# Side-chain changes in a minibinder against a DUF433 protein

The target is a bacterial DUF433 domain-containing protein.

Target sequence: MAEILDQEVPGYKWIVRNPEKFGGKPVIKGTRFTVSFILCCLSEGMTYEEIIRDYSEFPREVLPEVLRFASRVTDDPDVAA

Starting binder: SARRELREAIEQFHRVMVSARRGALEAGLISEEEGMNPFEVNASATPAQQEELKRLLKEMYRLAEEIEAEDAANN

Predicted structure:
Amino acid sequence: MAEILDQEVPGYKWIVRNPEKFGGKPVIKGTRFTVSFILCCLSEGMTYEEIIRDYSEFPREVLPEVLRFASRVTDDPDVAA
Amino acid sequence: SARRELREAIEQFHRVMVSARRGALEAGLISEEEGMNPFEVNASATPAQQEELKRLLKEMYRLAEEIEAEDAANN
């Protein structure tokens, strides 16, 4: 039986998808945290430093990728699908 | 500084998201559960709010990259 592996989103080192996990939502590589979870933290007023401090599983490079991904989705919703 | 500017941009992003979520809930465009997803909130926001959120996300991206570059240079 073949296992379905996490697939990197083209153009992003730290963002992956898996149709069998989290409803296929984009997730931070090596973690259980969705991109939307990180954006939710920002929308609730958490600072960049608080996110890094509180979620030490994230390499610092993840946050620029999350923000770039989000900016692309707001330009073209089909990218998020 | 880039860190202070980023904090300010995130605060503004928060305010726009709160306003957009409240408006979309009141208009019946999203449910409470959907309102926990920033992408759903943005999709139901007014065009003006969508443009402001887009601008803020791009600004936050630029600032986050600037902070990363500064940290690398101070290695």
């Amino acid at each position: 039986m073949a296992e379905i592996l996490d697939q990197e989103v083209p153009g992003y080192k730290w963002i992956v998808r898996n149709p069998e996990k989290f409803g296929g939502k984009p997730v931070i590589k090596g973690t259980r945290f969705t991109v939307s979870f990180i954006l939710c933290c920002l929308s609730e007023g958490m600072t960049y430093e608080e996110i890094i401090r509180d979620y030490s599983e994230f390499p610092r490079e993840v946050l620029p990728e999350v923000l770039r991904f989000a900016s692309r989705v707001t330009d073209d919703p089909d990218v998020a699908a | 500084s880039a860190r202070r500017e980023l904090r300010e941009a995130i605060e503004q992003f928060h305010r726009v998201m709160v306003s957009a979520r409240r408006g979309a809930l009141e208009a019946g465009l999203i449910s409470e559960e959907e309102g926990m997803n920033p992408f759903e909130v943005n999709a139901s926001a007014t065009p003006a709010q969508q443009e402001e959120l887009k601008r803020l996300l791009k600004e936050m991206y630029r600032l986050a990259e600037e902070i990363e570059a500064e940290d690398a240079a101070n290695n």

All structures and effects of sequence changes described here come from computational prediction, not measurement.

## The hydrophobic core and its rim

What happens when the starting binder takes I10L+F39L+M60I? The combination is predicted to be damaging. Originally, binder Ile10 rests against target Leu42, Thr47 and Tyr48, binder Met60 meets target Leu67, and binder Phe39 sits among target Val35, Ser36, Leu39, Phe69, Ala70 and Val73. The replacements are all hydrophobic, so shape may matter, but the variant has no reliable placement and no single change can be blamed.

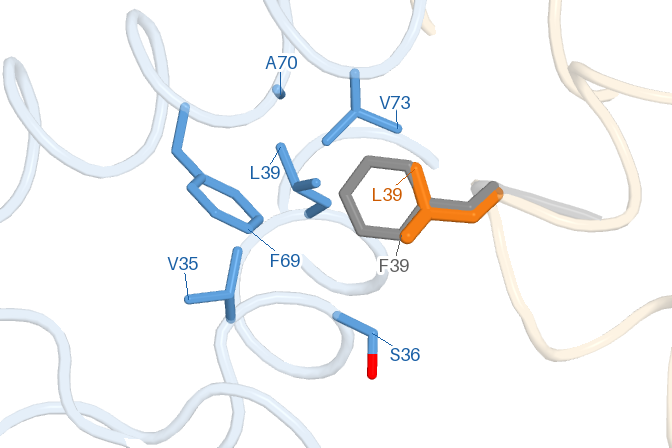
F39L overlaid on the earlier pose, with the old side chain gray, the new one orange, and target residues including Val35, Leu39 and Phe69 blue. Throughout, dashed lines are the polar contacts of just the one model drawn; the description keeps to bonds found in a majority of the models.

How does M36Y+N37H+N42D fare at the rim? It too is predicted to be damaging, so the start remains the running best. Binder Met36, Asn37 and Asn42 only graze target Cys40, Ser36 and Thr74, respectively. Such light contacts do not explain the loss, and the variant's position is uncertain.

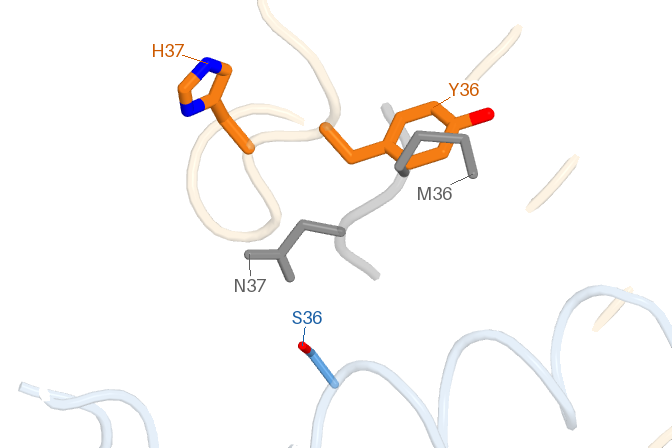
M36Y+N37H overlaid on the earlier pose near target Ser36.

What does Y61L do in the binder's fourth helix? This change is predicted to be strongly advantageous and gives a new running best. Leucine meets the same target residues as tyrosine did: Pro64, Leu67 and Arg68. Elsewhere, binder Phe39 gains target Ala81, while binder Ala64 leaves target Pro64. The smaller, nonpolar side chain may let the binder settle more comfortably against this target helix.

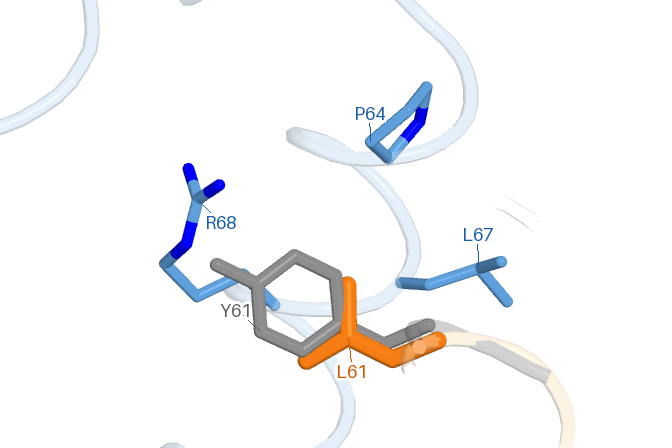
Y61L beside target Pro64, Leu67 and Arg68.

And F39S, in the third helix? The predicted effect is severely damaging, with no dependable pose. A small, polar serine probably cannot fill the largely hydrophobic target pocket that surrounds the phenylalanine ring.

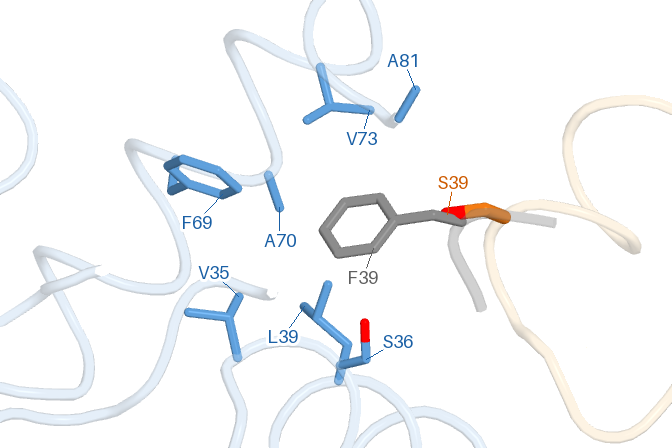
F39S among target Val35, Ser36, Leu39, Phe69, Ala70, Val73 and Ala81.

## The first and fourth helices

What follows from F13Y+E40V+K54R? Together they are predicted to be advantageous, and all three are carried forward. Binder Tyr13 keeps phenylalanine's contacts with target Leu42 and Ser43 and adds target Leu39. Binder Arg54 preserves the salt bridge to target Asp75, though not lysine's packing against Thr74 and Asp75. Binder position 40 has no steady contact either way. Tyrosine's longer reach may help, but this trial cannot separate the contributions.

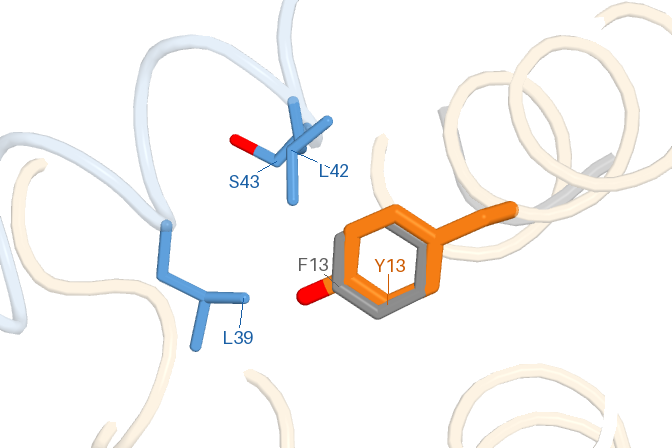
F13Y beside target Leu39, Leu42 and Ser43.

Where does H14K+M17W+K58L lead? The set is predicted to be very damaging. In the running best, binder His14 hydrogen-bonds to the backbone of target Ser43 and lies along Ser43, Glu44 and Gly45. Binder Met17 also touches Ser43, and binder Lys58 pairs with target Asp75. Leucine cannot keep that charge pair and tryptophan may crowd Ser43, though no trustworthy pose shows what happens.

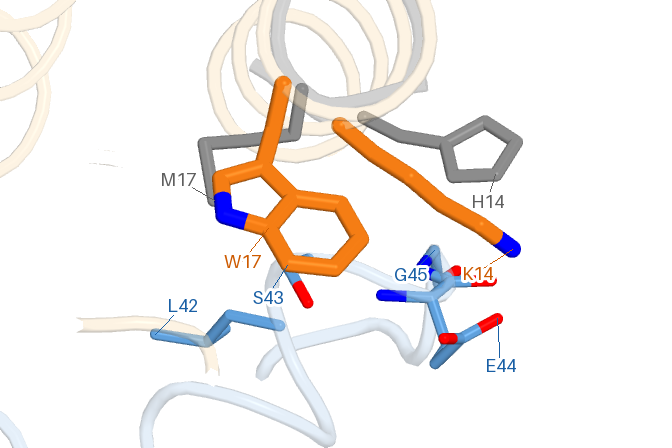
H14K+M17W overlaid on the earlier pose near target Leu42, Ser43, Glu44 and Gly45.

What if L61Y is made in this background? Restoring tyrosine is predicted to be strongly damaging. It still meets target Pro64, Leu67 and Arg68, but binder Tyr13 loses target Leu39 and binder Phe39 loses target Ala81. As the opposite change suggests, bulk here seems to affect how distant parts of the binder sit.

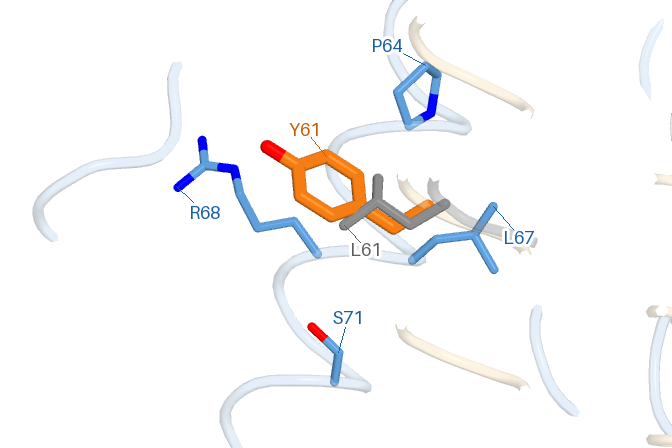
L61Y beside target Pro64, Leu67, Arg68 and Ser71.

How about Y13Q+H14E+E68R? These changes are predicted to be highly damaging, and the binder cannot be placed with confidence. They remove the rings that lie against target Leu39 and the stretch from Leu42 to Gly45. They also put a positive charge where binder Glu68 brushes target Tyr48, Arg60 and Pro64. Lost packing and repulsion are both plausible causes.

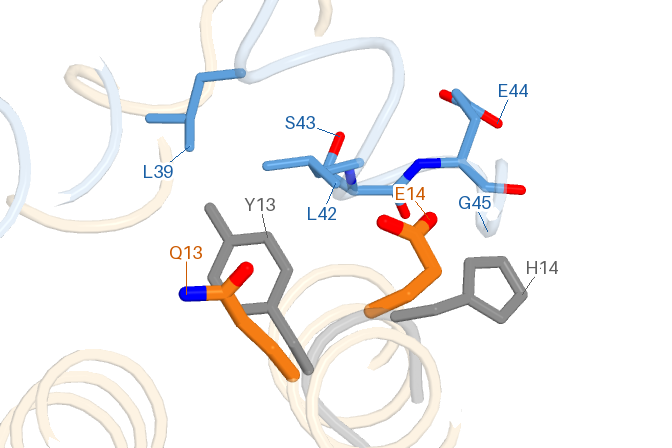
Y13Q+H14E overlaid on the earlier pose near target Leu39, Leu42, Ser43 and Glu44.

What comes of R7W, in the first helix? On its own, it is predicted to be severely damaging. Binder Arg7 only skims target Thr47, so lost contact explains little. A broad, rigid ring might fit poorly here, or the positive charge might suit nearby target Glu49, but the variant yields no reliable pose to check.

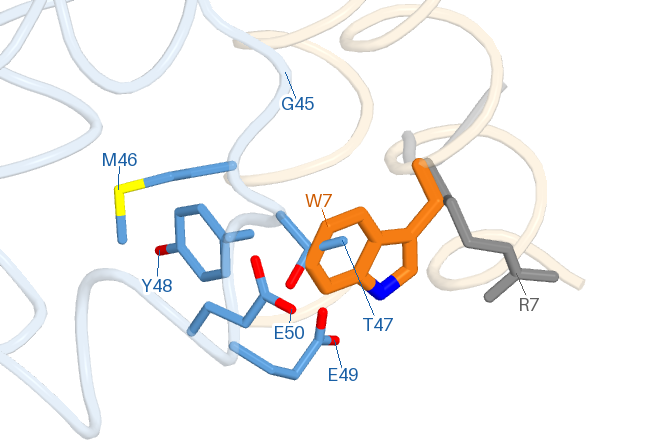
R7W overlaid on the earlier pose near target Thr47, Tyr48 and Glu49.

## Around target Thr74 and Asp75

How does the running best respond to N42L? The change is predicted to be very damaging. Leucine packs against target Thr74, which asparagine hardly reaches, but binder Phe39 trades target Ala81 for Ala80, and binder Tyr13 loses target Leu39. A local gain in contact may thus come at the expense of the wider fit.

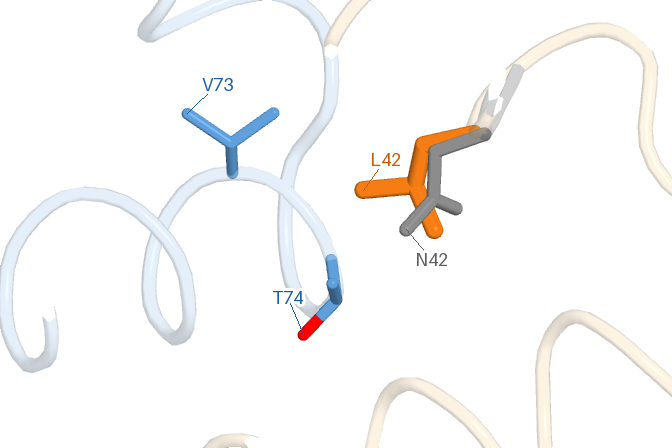
N42L beside target Val73 and Thr74.

What about K58N, in the fourth helix? A strongly damaging effect is predicted. Lysine's salt bridge to target Asp75 gives way to a hydrogen bond with target Ser71, and binder Tyr13 and Phe39 again lose target Leu39 and Ala81. A short, neutral amide apparently cannot replace the long, charged side chain, even though binder Arg3 no longer lies close to the like charge of target Arg60.

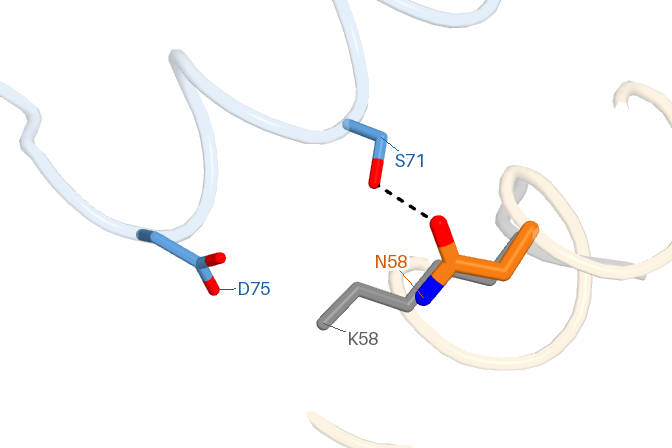
K58N beside target Ser71 and Asp75.

What results from F39D+N42Y+D71Y? This trial is predicted to be highly damaging and gives no credible pose. A negative charge replaces the ring in the hydrophobic pocket, a bulky ring arrives beside target Thr74, and binder Asp71's salt bridge to target Arg60 is removed. Burying aspartate is probably costly, but any of the three could contribute.

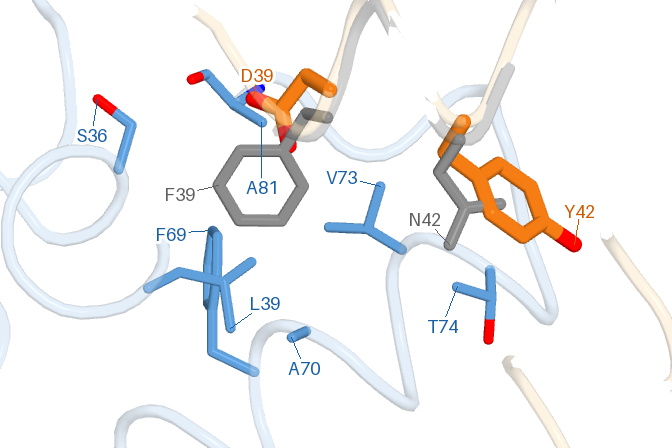
F39D+N42Y overlaid on the earlier pose near target Leu39, Phe69, Val73 and Thr74.

## Target Tyr48, Arg60 and the adjoining surface

What does I67V do, late in the fourth helix? It is predicted to be advantageous and joins the running best. Isoleucine has no steady target contact, and valine only brushes target Tyr48 and Arg60. New packing appears elsewhere: binder Arg3 against target Glu49, binder Glu68 against target Tyr48, and binder Asp71 against target Arg60. The smaller side chain may act indirectly, letting its neighbours approach.

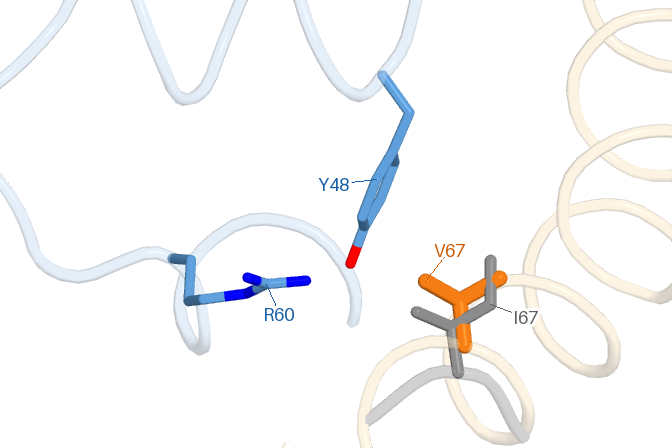
I67V near target Tyr48 and Arg60.

And E68L, one position along? Leucine is predicted to be damaging. Binder Glu68 now packs against target Tyr48 and Arg60, with a hydrogen bond to the former and a salt bridge to the latter. Leucine touches target Arg60 and Glu61 but can form neither polar link, which likely explains the decline. Binder Ala64 also loses target Tyr48.

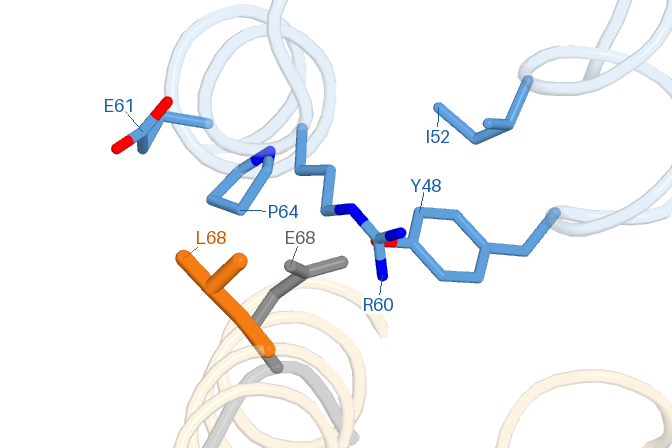
E68L among target Tyr48, Arg60, Glu61 and Pro64.

How does E68Y compare with the running best? The prediction is again that the change is damaging. Tyrosine lies against target Arg60 and Glu61 and hydrogen-bonds to Glu61, but the salt bridge and Tyr48 contacts are gone. Binder Arg54 also loses its hydrogen bond to the backbone of target Thr74. Both replacements suggest that a carboxylate suits this site.

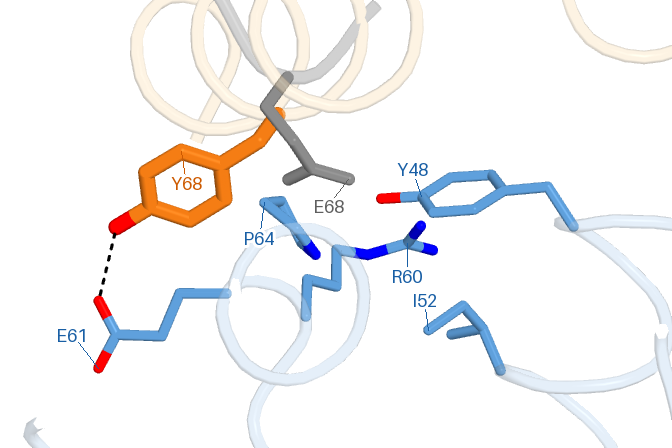
E68Y among target Tyr48, Arg60, Glu61 and Pro64.

What is the effect of Y13M+H14T+D71W? The trio is predicted to be severely damaging, leaving the binder's position unresolved. The rings around target Ser43 disappear together with the charge that pairs with target Arg60. Either loss could matter, and their shares are unknown.

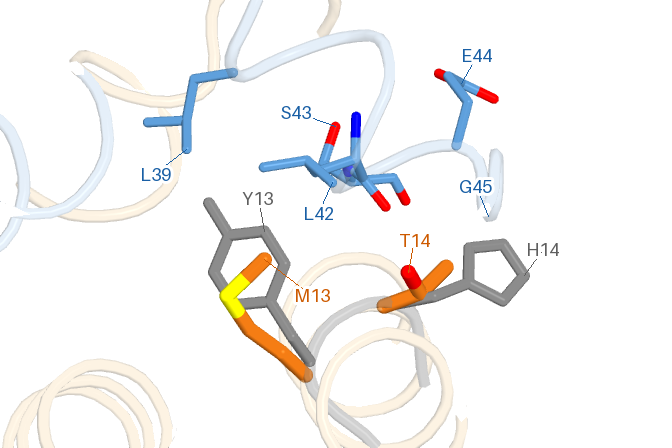
Y13M+H14T overlaid on the earlier pose near target Leu39, Leu42, Ser43 and Gly45.

What happens with R3E+I10R+L57G? It is predicted to be very damaging, and no reliable pose emerges. Binder Arg3's charge is reversed opposite target Glu49, binder Ile10 becomes charged beside target Leu42 and Tyr48, and binder Leu57 loses the side chain covering target Ala70 and Ser71. Glycine may also loosen the helix, but no cause is isolated.

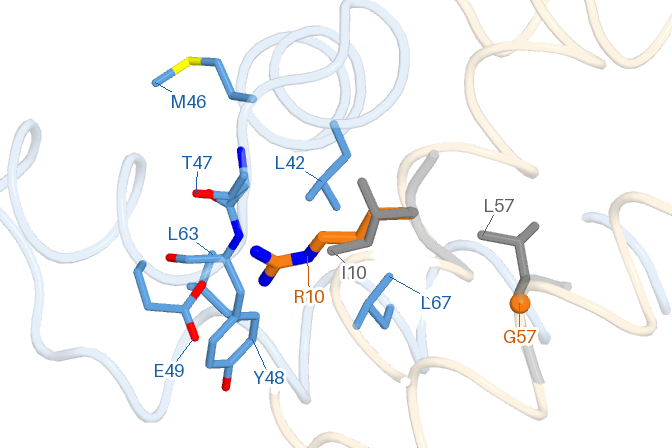
I10R+L57G overlaid on the earlier pose near target Leu42, Tyr48 and Leu67.

## The whole interface

The best design overall carries F13Y+E40V+K54R+Y61L+I67V, a set predicted to be strongly advantageous relative to the start.

Final binder: SARRELREAIEQYHRVMVSARRGALEAGLISEEEGMNPFVVNASATPAQQEELRRLLKEMLRLAEEVEAEDAANN

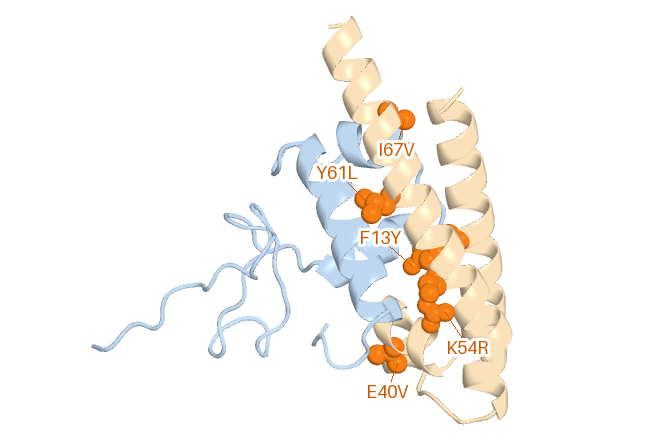
The final complex, with the target pale blue, the binder pale orange and side chains that differ from the start as orange spheres.

What, then, does this target want? The clearest evidence comes from single changes. On the binder, the predictions favor Phe39 in the hydrophobic pocket, leucine over tyrosine at 61, and valine over isoleucine at 67. They also favor matched charges, with binder Lys58 facing target Asp75 and binder Glu68 meeting target Tyr48 and Arg60.

Other preferences are less certain because those positions change only in groups. The favored binder has hydrophobic side chains at 10, 17, 57 and 60 and rings at 13 and 14. Its Arg3, Arg54 and Asp71 pair with target Glu49, Asp75 and Arg60, respectively.

The predictions argue against a small or polar residue at binder position 39, tryptophan at 7, leucine at 42, and exchanging the salt bridges at 58 and 68 for neutral contacts. They tend to favor a new contact only when the surrounding fit is preserved.